# Shaping a nanobody against a Sphingomonas phage tail assembly protein

Target sequence: MSSNPDPNATLTIAVGLLTPELLAQLGALGATVTPDLDDPLVIDLPKPIEGPAGPVTQIVISEPTAAQIVQWDKLSGTEADIVAISVCAGIPRAVVEKLPARPLYKAARRIGAFLD

Starting nanobody: QVQLQESGGGLVQAGGSLRLSCAAAGRSFSKLNMGWFRQAPGKEREFVGTMDKTGDSTYYADSVKGRFIISRDNAKNTVYLQMNSLKPEDTAVYYCAAVHFWLLPGVEYDYWGQGTQVTVSS

Modelled complex:
């Protein structure tokens, strides 16, 4: 079976693996980069966070629906961000407010990629 | 997707004022937090200020606080940078940028304009 490369082929890469260096290398090879946004993204927490239904050990980020986006699209600043993560992860705002920086930014980047 | 284009740069005397505009093409402008950045020759790009998607929240670098004012007009898909009391050290290429999440640092901004030159003469 012959497997000639398709000159129009695309690569799908998980958003969390995209670095500026990787993007530059892929661009230099003529590749088109399409982030892999398959639901869901699972983020393990380094330390459990107490929630109303018990300890939270991971957050799971899903692509928001239009009805979910409406919950934060008129809010401003940090409040909008916290509500967006709360909605997309299905966890209370109080838990989002306790997230360490790395899980918090990872969640935000994934949700941002969905909104592109 | 959004495409950003800055305008309004030029030569101005120290102590003067200048207003930069950043026009956005695309459907999502009203959902984006907007930032201004600048880069002087031979230096790294530095943060100037940011305004959230509603216009209610702003944050400025200490070096420009009290002198620069960000505003936005979502009906015109435009964000502005009013620069007052300009100093020679404000000389730089000014960039408009956009991001979906307010809390993300400047290296995470998704969309960037081409830049507009501001030169402040003494």
């Amino acid at each position: 079976m012959s497997s000639n490369p398709d000159p129009n082929a695309t690569l799908t890469i998980a958003v969390g693996l995209l670095t500026p260096e990787l993007l530059a290398q892929l661009g230099a090879l003529g590749a088109t980069v399409t982030p892999d946004l398959d639901d869901p993204l699972v983020i393990d927490l380094p330390k459990p966070i107490e929630g109303p239904a018990g300890p939270v050990t991971q957050i799971v980020i899903s692509e928001p629906t239009a009805a979910q986006i409406v919950q934060w699209d008129k809010l401003s600043g940090t409040e909008a961000d916290i509500v967006a993560i709360s909605v997309c992860a299905g966890i209370p705002r109080a838990v989002v407010e306790k997230l360490p920086a790395r899980p918090l930014y990872k969640a935000a980047r994934r949700i941002g990629a969905f909104l592109d | 997707q959004v495409q950003l284009q800055e305008s309004g740069g030029g030569l101005v005397q120290a102590g003067g004022s200048l207003r930069l505009s950043c026009a956005a093409a695309g459907r999502s402008f009203s959902k984006l937090n907007m930032g201004w950045f600048r880069q002087a020759p031979g230096k790294e790009r530095e943060f100037v200020g940011t305004m959230d998607k509603t216009g209610d929240s702003t944050y400025y670098a200490d070096s420009v606080k009290g002198r620069f004012i960000i505003s936005r007009d979502n009906a015109k898909n435009t964000v502005y940078l009013q620069m007052n009391s300009l100093k020679p050290e404000d000389t730089a290429v000014y960039y408009c940028a956009a991001v979906h999440f307010w809390l993300l640092p400047g290296v995470e901004y998704d969309y960037w304009g081409q830049g507009t030159q501001v030169t402040v003469s003494s």

The target is a phage tail assembly protein from Sphingomonas. Its site spans two largely helical stretches, I69 to I85 and L104 to D116, with a loop at D73 to G77. Every structure and outcome here comes from computation, and none has been measured. Residues are numbered sequentially along each chain, not by an antibody scheme.

At the start, the nanobody's CDR2 meets the target loop. In CDR3, binder F101, L103, L104 and P105 lie against the helices, while the backbone at 102 and 103 hydrogen-bonds to target D81. Binder E108 pairs with target R109, and binder H100 and Y111 hydrogen-bond to target D116. Each step mutates the parent sequence, meaning the best nanobody so far, and is compared with it.

## CDR3 on the helices, CDR2 on the loop

What happens if we make H100->A and L104->I? The pair is predicted to diminish binding sharply, and no reliable complex emerges. Alanine cannot reproduce the histidine's hydrogen bond to target D116 and offers less surface to G112 and L115. Isoleucine branches closer to the backbone than leucine, which may spoil the fit against target Y105 and A108. Either mutation could be responsible.

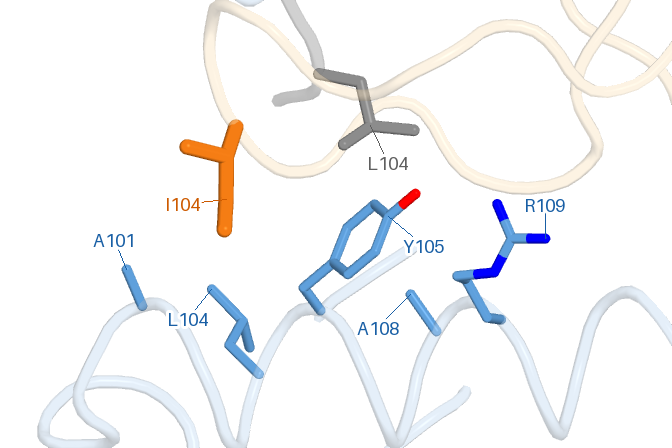
L104->I near target Y105, A108 and R109, with the old side chain in gray, the new one in orange and target residues in blue. In every panel, a dashed line is a polar contact in that particular model; the discussion ignores those that don't recur across predictions.

How about W102->F, P105->G and V107->G? Together they are expected to reduce affinity greatly, leaving the nanobody's placement uncertain. In the parent sequence, W102 rests on target G77 and P105 on target Y105, while V107 has no lasting contact. Besides removing surface, the glycines may make CDR3 too flexible to hold its shape.

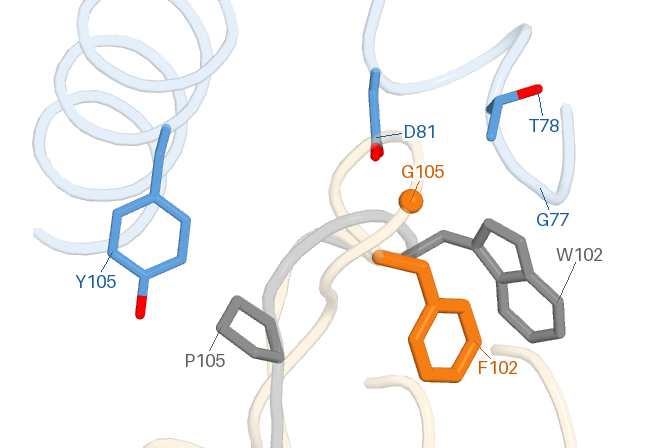
W102->F and P105->G beside target G77, D81 and Y105.

What do D52->Q and S57->I do in CDR2? They are predicted to diminish binding severely, with no dependable structure to inspect. Binder D52 sits against target S76 and G77 and hydrogen-bonds to the G77 backbone, whereas S57 only grazes them. Larger side chains may not fit so close to the target's main chain, though we cannot separate the two mutations.

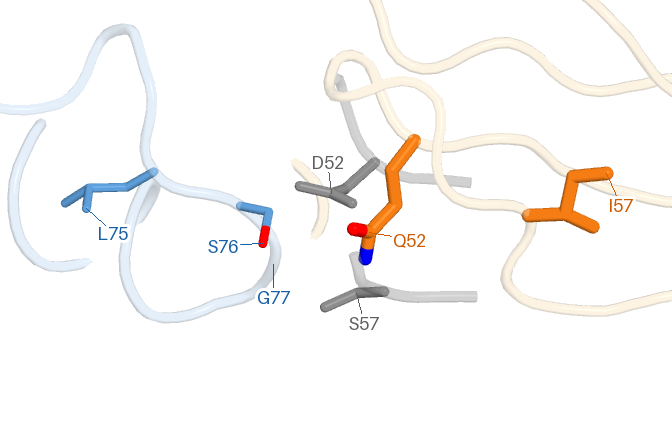
D52->Q and S57->I at target L75, S76 and G77.

## The rim of the site

Can S30->G and D110->E matter, when neither original residue steadily touches the target? Yes, they are predicted to boost binding. G30 still has no stable contact, but E110 now brushes target R109 and G112, and binder T54 leaves target S76. The longer acid may bring its charge closer to the arginine, although so faint a contact is a thin explanation. Both mutations enter the parent sequence.

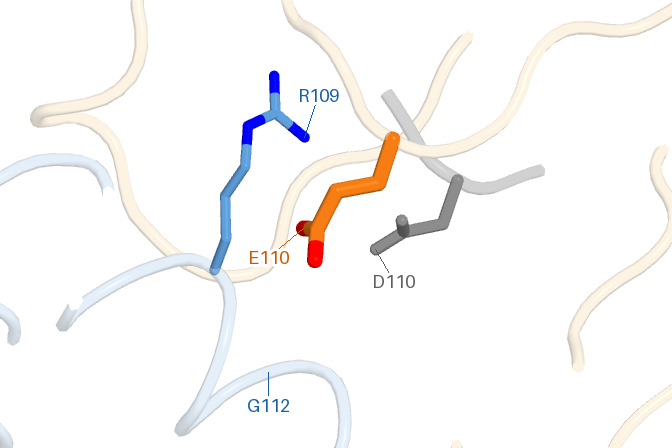
D110->E beside target R109 and G112.

What follows from K53->R with E108->I? This step is expected to reduce affinity steeply, and the complex cannot be modelled with confidence. Isoleucine cannot keep the salt bridge from E108 to target R109. Arginine preserves the charge of K53, but its broad tip may disturb the contact with target D73 and the hydrogen bond to the L75 backbone.

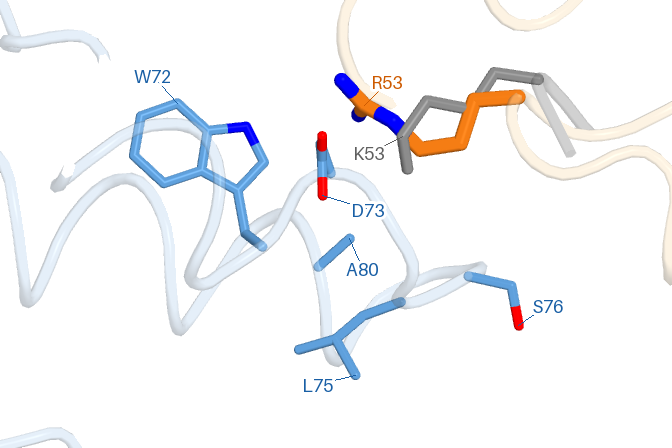
K53->R among target W72, D73 and L75.

And what of K31->F alone, in CDR1? It is expected to enhance affinity. The lysine lay against target L115, while phenylalanine reaches both L115 and I69. Binder H100 also gains a hydrogen bond to the backbone of target G112. Here a single mutation earns the credit, probably because an aromatic ring suits these nonpolar side chains better than a charged residue does. F31 is carried forward.

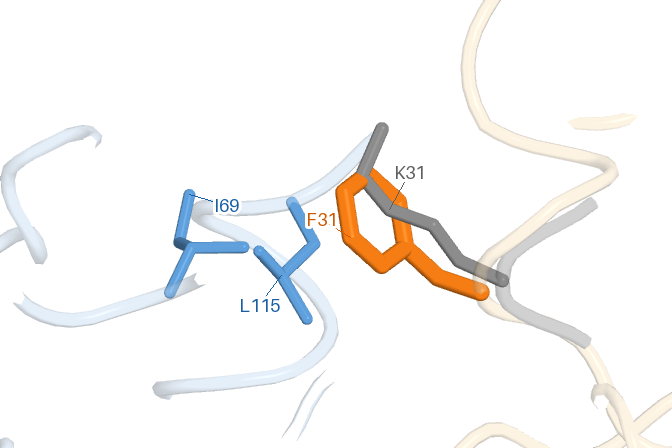
K31->F with target I69 and L115.

## The helical face and its neighbors

Suppose we add bulk with H100->Y and L104->F: what then? The combination is predicted to diminish binding. Y100 keeps the hydrogen bond to target D116 but loses the one to G112, and F104 exchanges target R109 for target L104. Binder S28 loses its bond to target D116 and binder P105 leaves target Y105, while CDR2 gains contacts on the target loop. Perhaps the two rings shift how the nanobody sits, but this step judges neither separately.

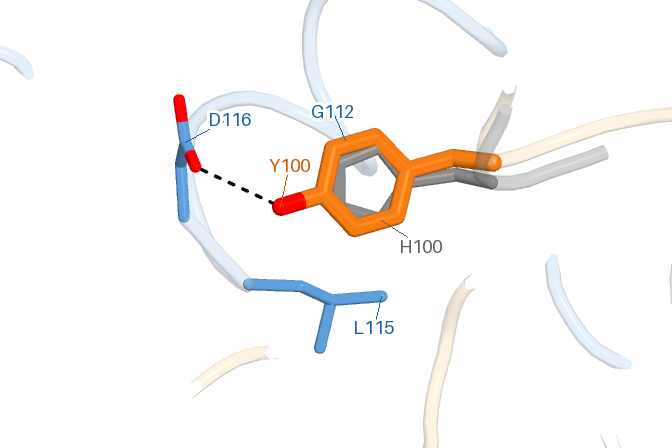
H100->Y against target G112, L115 and D116.

Where do S28->T, F31->R and W102->F take us? They are expected to reduce affinity. T28 gives up the hydrogen bond to target D116, and R31 only skims target I69 and L115, consistent with that patch preferring a nonpolar partner. F102 keeps its backbone bond to target D81 but moves from G77 toward target I85, L104, Y105 and A108. That new packing apparently does not offset the losses.

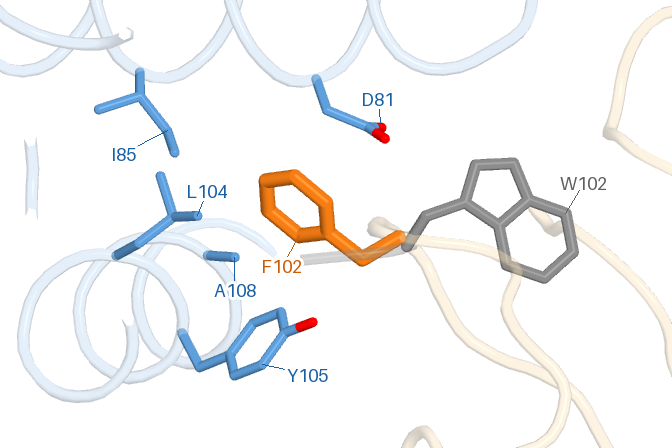
W102->F near target D81, I85 and Y105, with the old binder laid onto the new pose.

What if L104->F comes with V107->E instead? This pairing is predicted to boost binding, and both mutations are kept. F104 touches target Y105, A108 and R109, just as leucine did, and E107 finds no steady partner, so the local contacts do not explain the gain. Elsewhere, binder K53 bonds to the target W72 backbone, binder S57 bonds to target S76, and binder F101 meets target I85. These additions may outweigh the lost contacts of F31 with target I69 and of L103 with target T78.

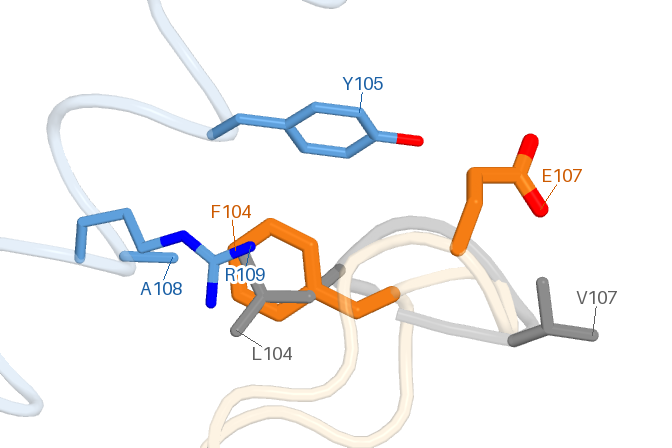
L104->F and V107->E with target Y105, A108 and R109.

## Across the site, from the target loop to D116

How does the nanobody take T54->H and Y111->E? They are predicted to diminish binding markedly. H54 stays on target K74 and adds hydrogen bonds to the D73 and L75 backbones, but binder K53 loses contacts with target W72 and D73. E111 loses the tyrosine's bond to target D116, and the two acids may repel each other. New hydrogen bonds alone do not guarantee a better design.

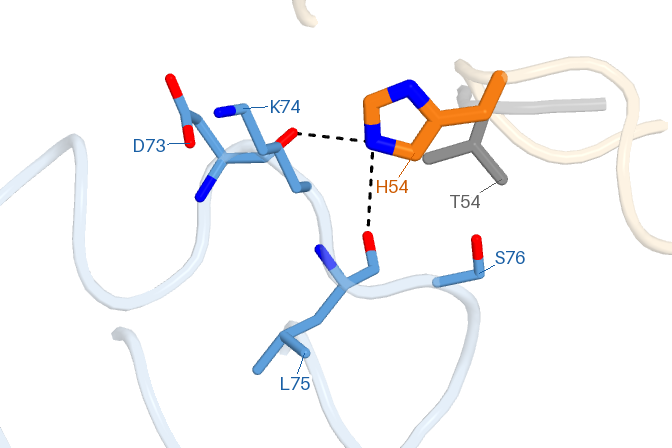
T54->H beside target D73, K74 and L75.

What should we expect from S28->T, D56->N and F104->W? The trio is expected to reduce affinity substantially. T28 settles against target D116, N56 remains at the edge of target S76, and W104 keeps the partners that phenylalanine had. However, binder L103 moves off target L104 and Y105 toward T78, and the CDR2 hydrogen bonds to target S76 rearrange. One possibility is that the larger indole displaces its neighbor.

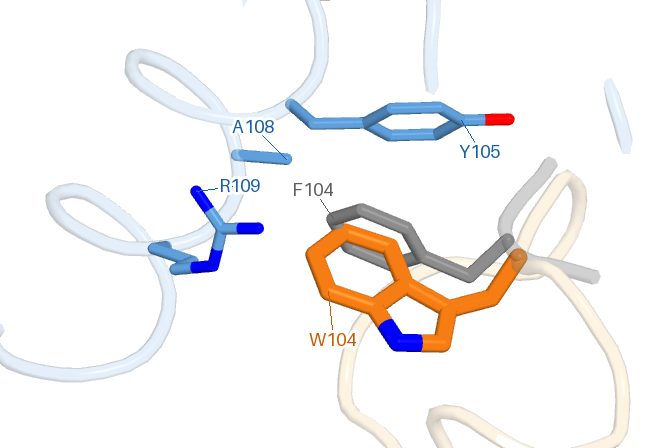
F104->W against target Y105, A108 and R109.

What comes of two reversions, F31->K and F104->L, together with P105->K? They are predicted to diminish binding. Binder L104 retains the same partners, but K31 no longer holds target L115 and K105 does not replace the proline on target Y105. Binder K53 and S57 also lose hydrogen bonds. Flexible, charged side chains seem poor substitutes at these packing positions.

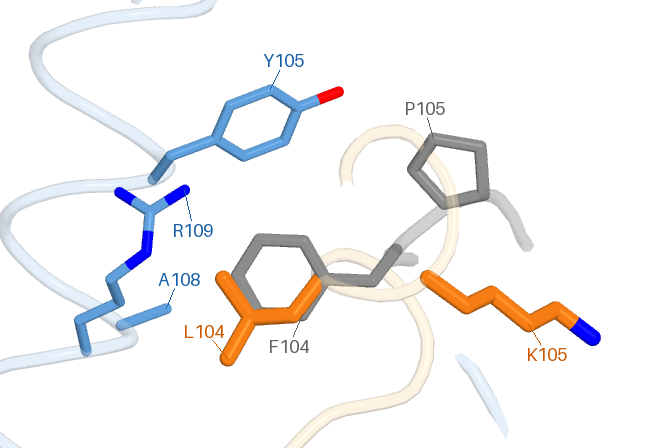
F104->L and P105->K near target Y105, A108 and R109.

How do W102->R and Y111->D fare? They are expected to reduce affinity drastically, and no trustworthy arrangement is found. Arginine replaces the ring that covered target G77, while aspartate replaces the tyrosine that bonded to target D116. Repulsion between acids is again plausible, as is the loss of aromatic packing.

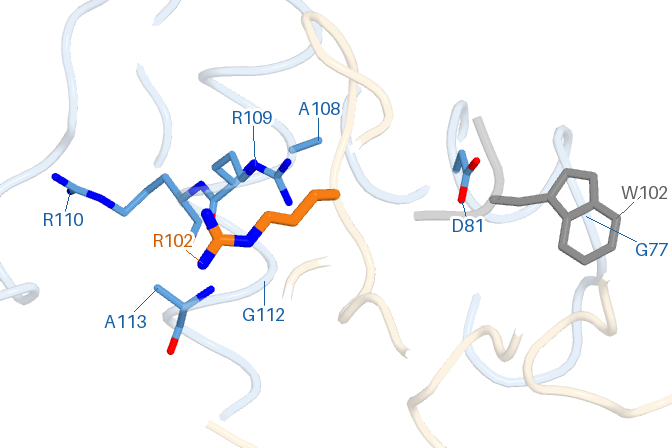
W102->R with target G77, D81 and R109, with the variant laid onto the earlier design's pose.

What is the effect of S57->K, H100->Y and Y111->K? This step is expected to enhance affinity, and all three join the parent sequence. K111 forms a salt bridge with target D116. Y100 keeps a hydrogen bond to that aspartate and adds packing against it, though its bond to target G112 goes. K57 trades a hydrogen bond to target S76 for packing along S76 and G77.

Meanwhile, the backbone of binder V2 bonds to target D116, F31 regains target I69, and P105 leaves target Y105. Better charge pairing around D116 is a reasonable inference, but no mutation is isolated. Notice that Y100, like F104, has now appeared in both a loss and a gain.

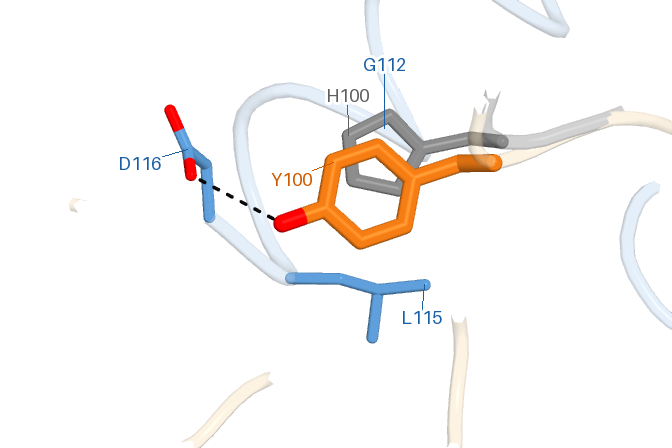
H100->Y alongside target G112, L115 and D116.

Does removing a charge with D56->N change anything? It is predicted to leave binding about the same, so the parent sequence keeps D56. Either residue only grazes target S76, and new hydrogen bonds to that serine from binder D52 and T54 bring no clear benefit. This suggests that the earlier loss involving N56 owed more to T28 or W104, although the parent sequence differed then.

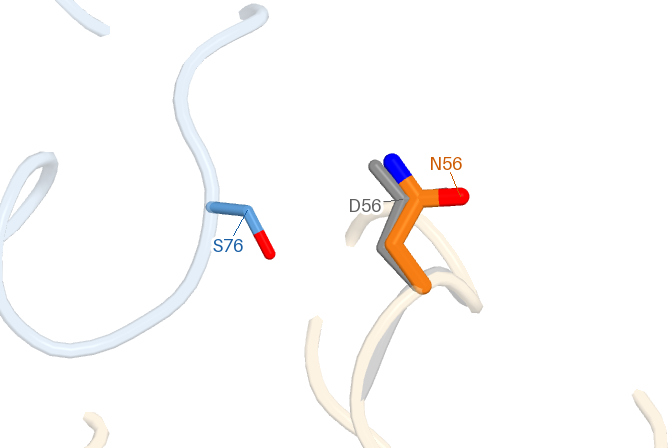
D56->N near target S76, with the old binder laid onto the new pose.

What about S28->I, L103->V and F104->D? They are predicted to diminish binding heavily, with no well-defined complex. S28 lies at the fringe, but L103 nestles against target D81, L104 and Y105, and F104 covers target Y105, A108 and R109. Shortening one side chain and charging the other probably undermines this largely hydrophobic contact, even with an arginine nearby.

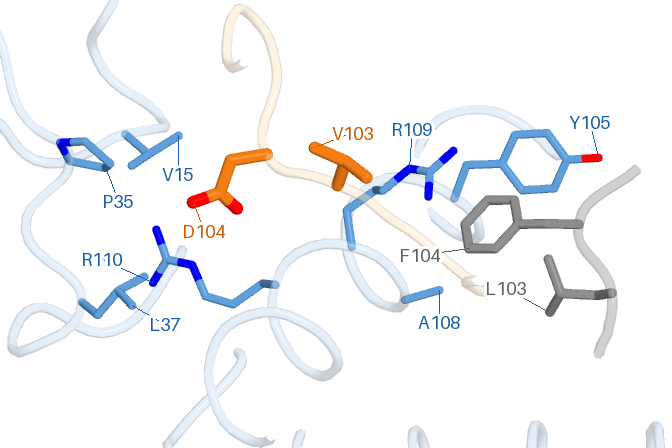
L103->V and F104->D with target Y105, A108 and R109, with the variant laid onto the earlier design's pose.

And how do R27->N, T54->E and K111->N play out? They are expected to reduce affinity by a wide margin, and the binding geometry becomes uncertain. R27 has no steady contact to lose, but N111 cannot form the salt bridge to target D116. E54 replaces a small residue touching target S76 with a longer acid, which may sit poorly by a loop that already carries D73.

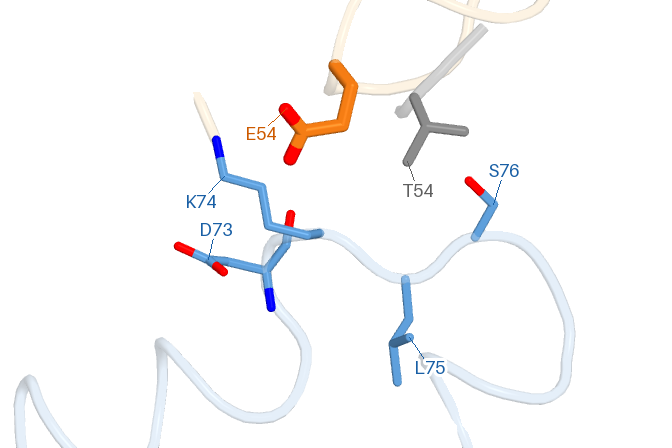
T54->E beside target D73, K74, L75 and S76.

## The whole interface

The best design overall is: QVQLQESGGGLVQAGGSLRLSCAAAGRSFGFLNMGWFRQAPGKEREFVGTMDKTGDKTYYADSVKGRFIISRDNAKNTVYLQMNSLKPEDTAVYYCAAVYFWLFPGEEYEKWGQGTQVTVSS

It carries S30->G, K31->F, S57->K, H100->Y, L104->F, V107->E, D110->E and Y111->K. Together these are predicted to boost binding greatly over the starting nanobody, and the interface is modelled with confidence.

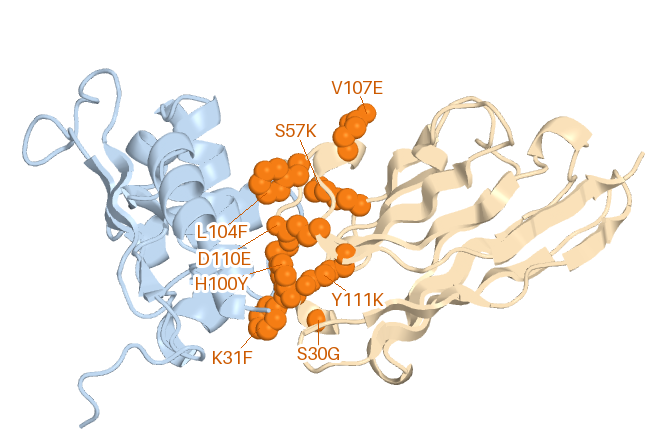
The final complex, with the target in pale blue, the binder in pale orange and side chains that differ from the start as orange spheres.

So what does this target want? The predictions favor a hydrophobic CDR3 center, with binder F101, L103 and F104 on the helices, W102 over target G77, and backbone hydrogen bonds to target D81. They also favor a nonpolar ring at binder 31 against target I69 and L115, the only gain traced to a single mutation.

Around that center, they favor complementary charges: binder E108 and E110 facing target R109, and binder K111 facing target D116, supported by a hydrogen-bonding ring at 100. Along the target loop, the favored designs keep binder D52 and K53 for their bonds to the backbone, with a small T54 and with K57 lying alongside.

The predictions disfavor an acid at binder 111, a positive charge at 31, tryptophan or aspartate at 104, larger residues at 52 to 54, and replacing W102 or P105. Most of these warnings come from combined mutations, so each is less certain than the outcome of its step.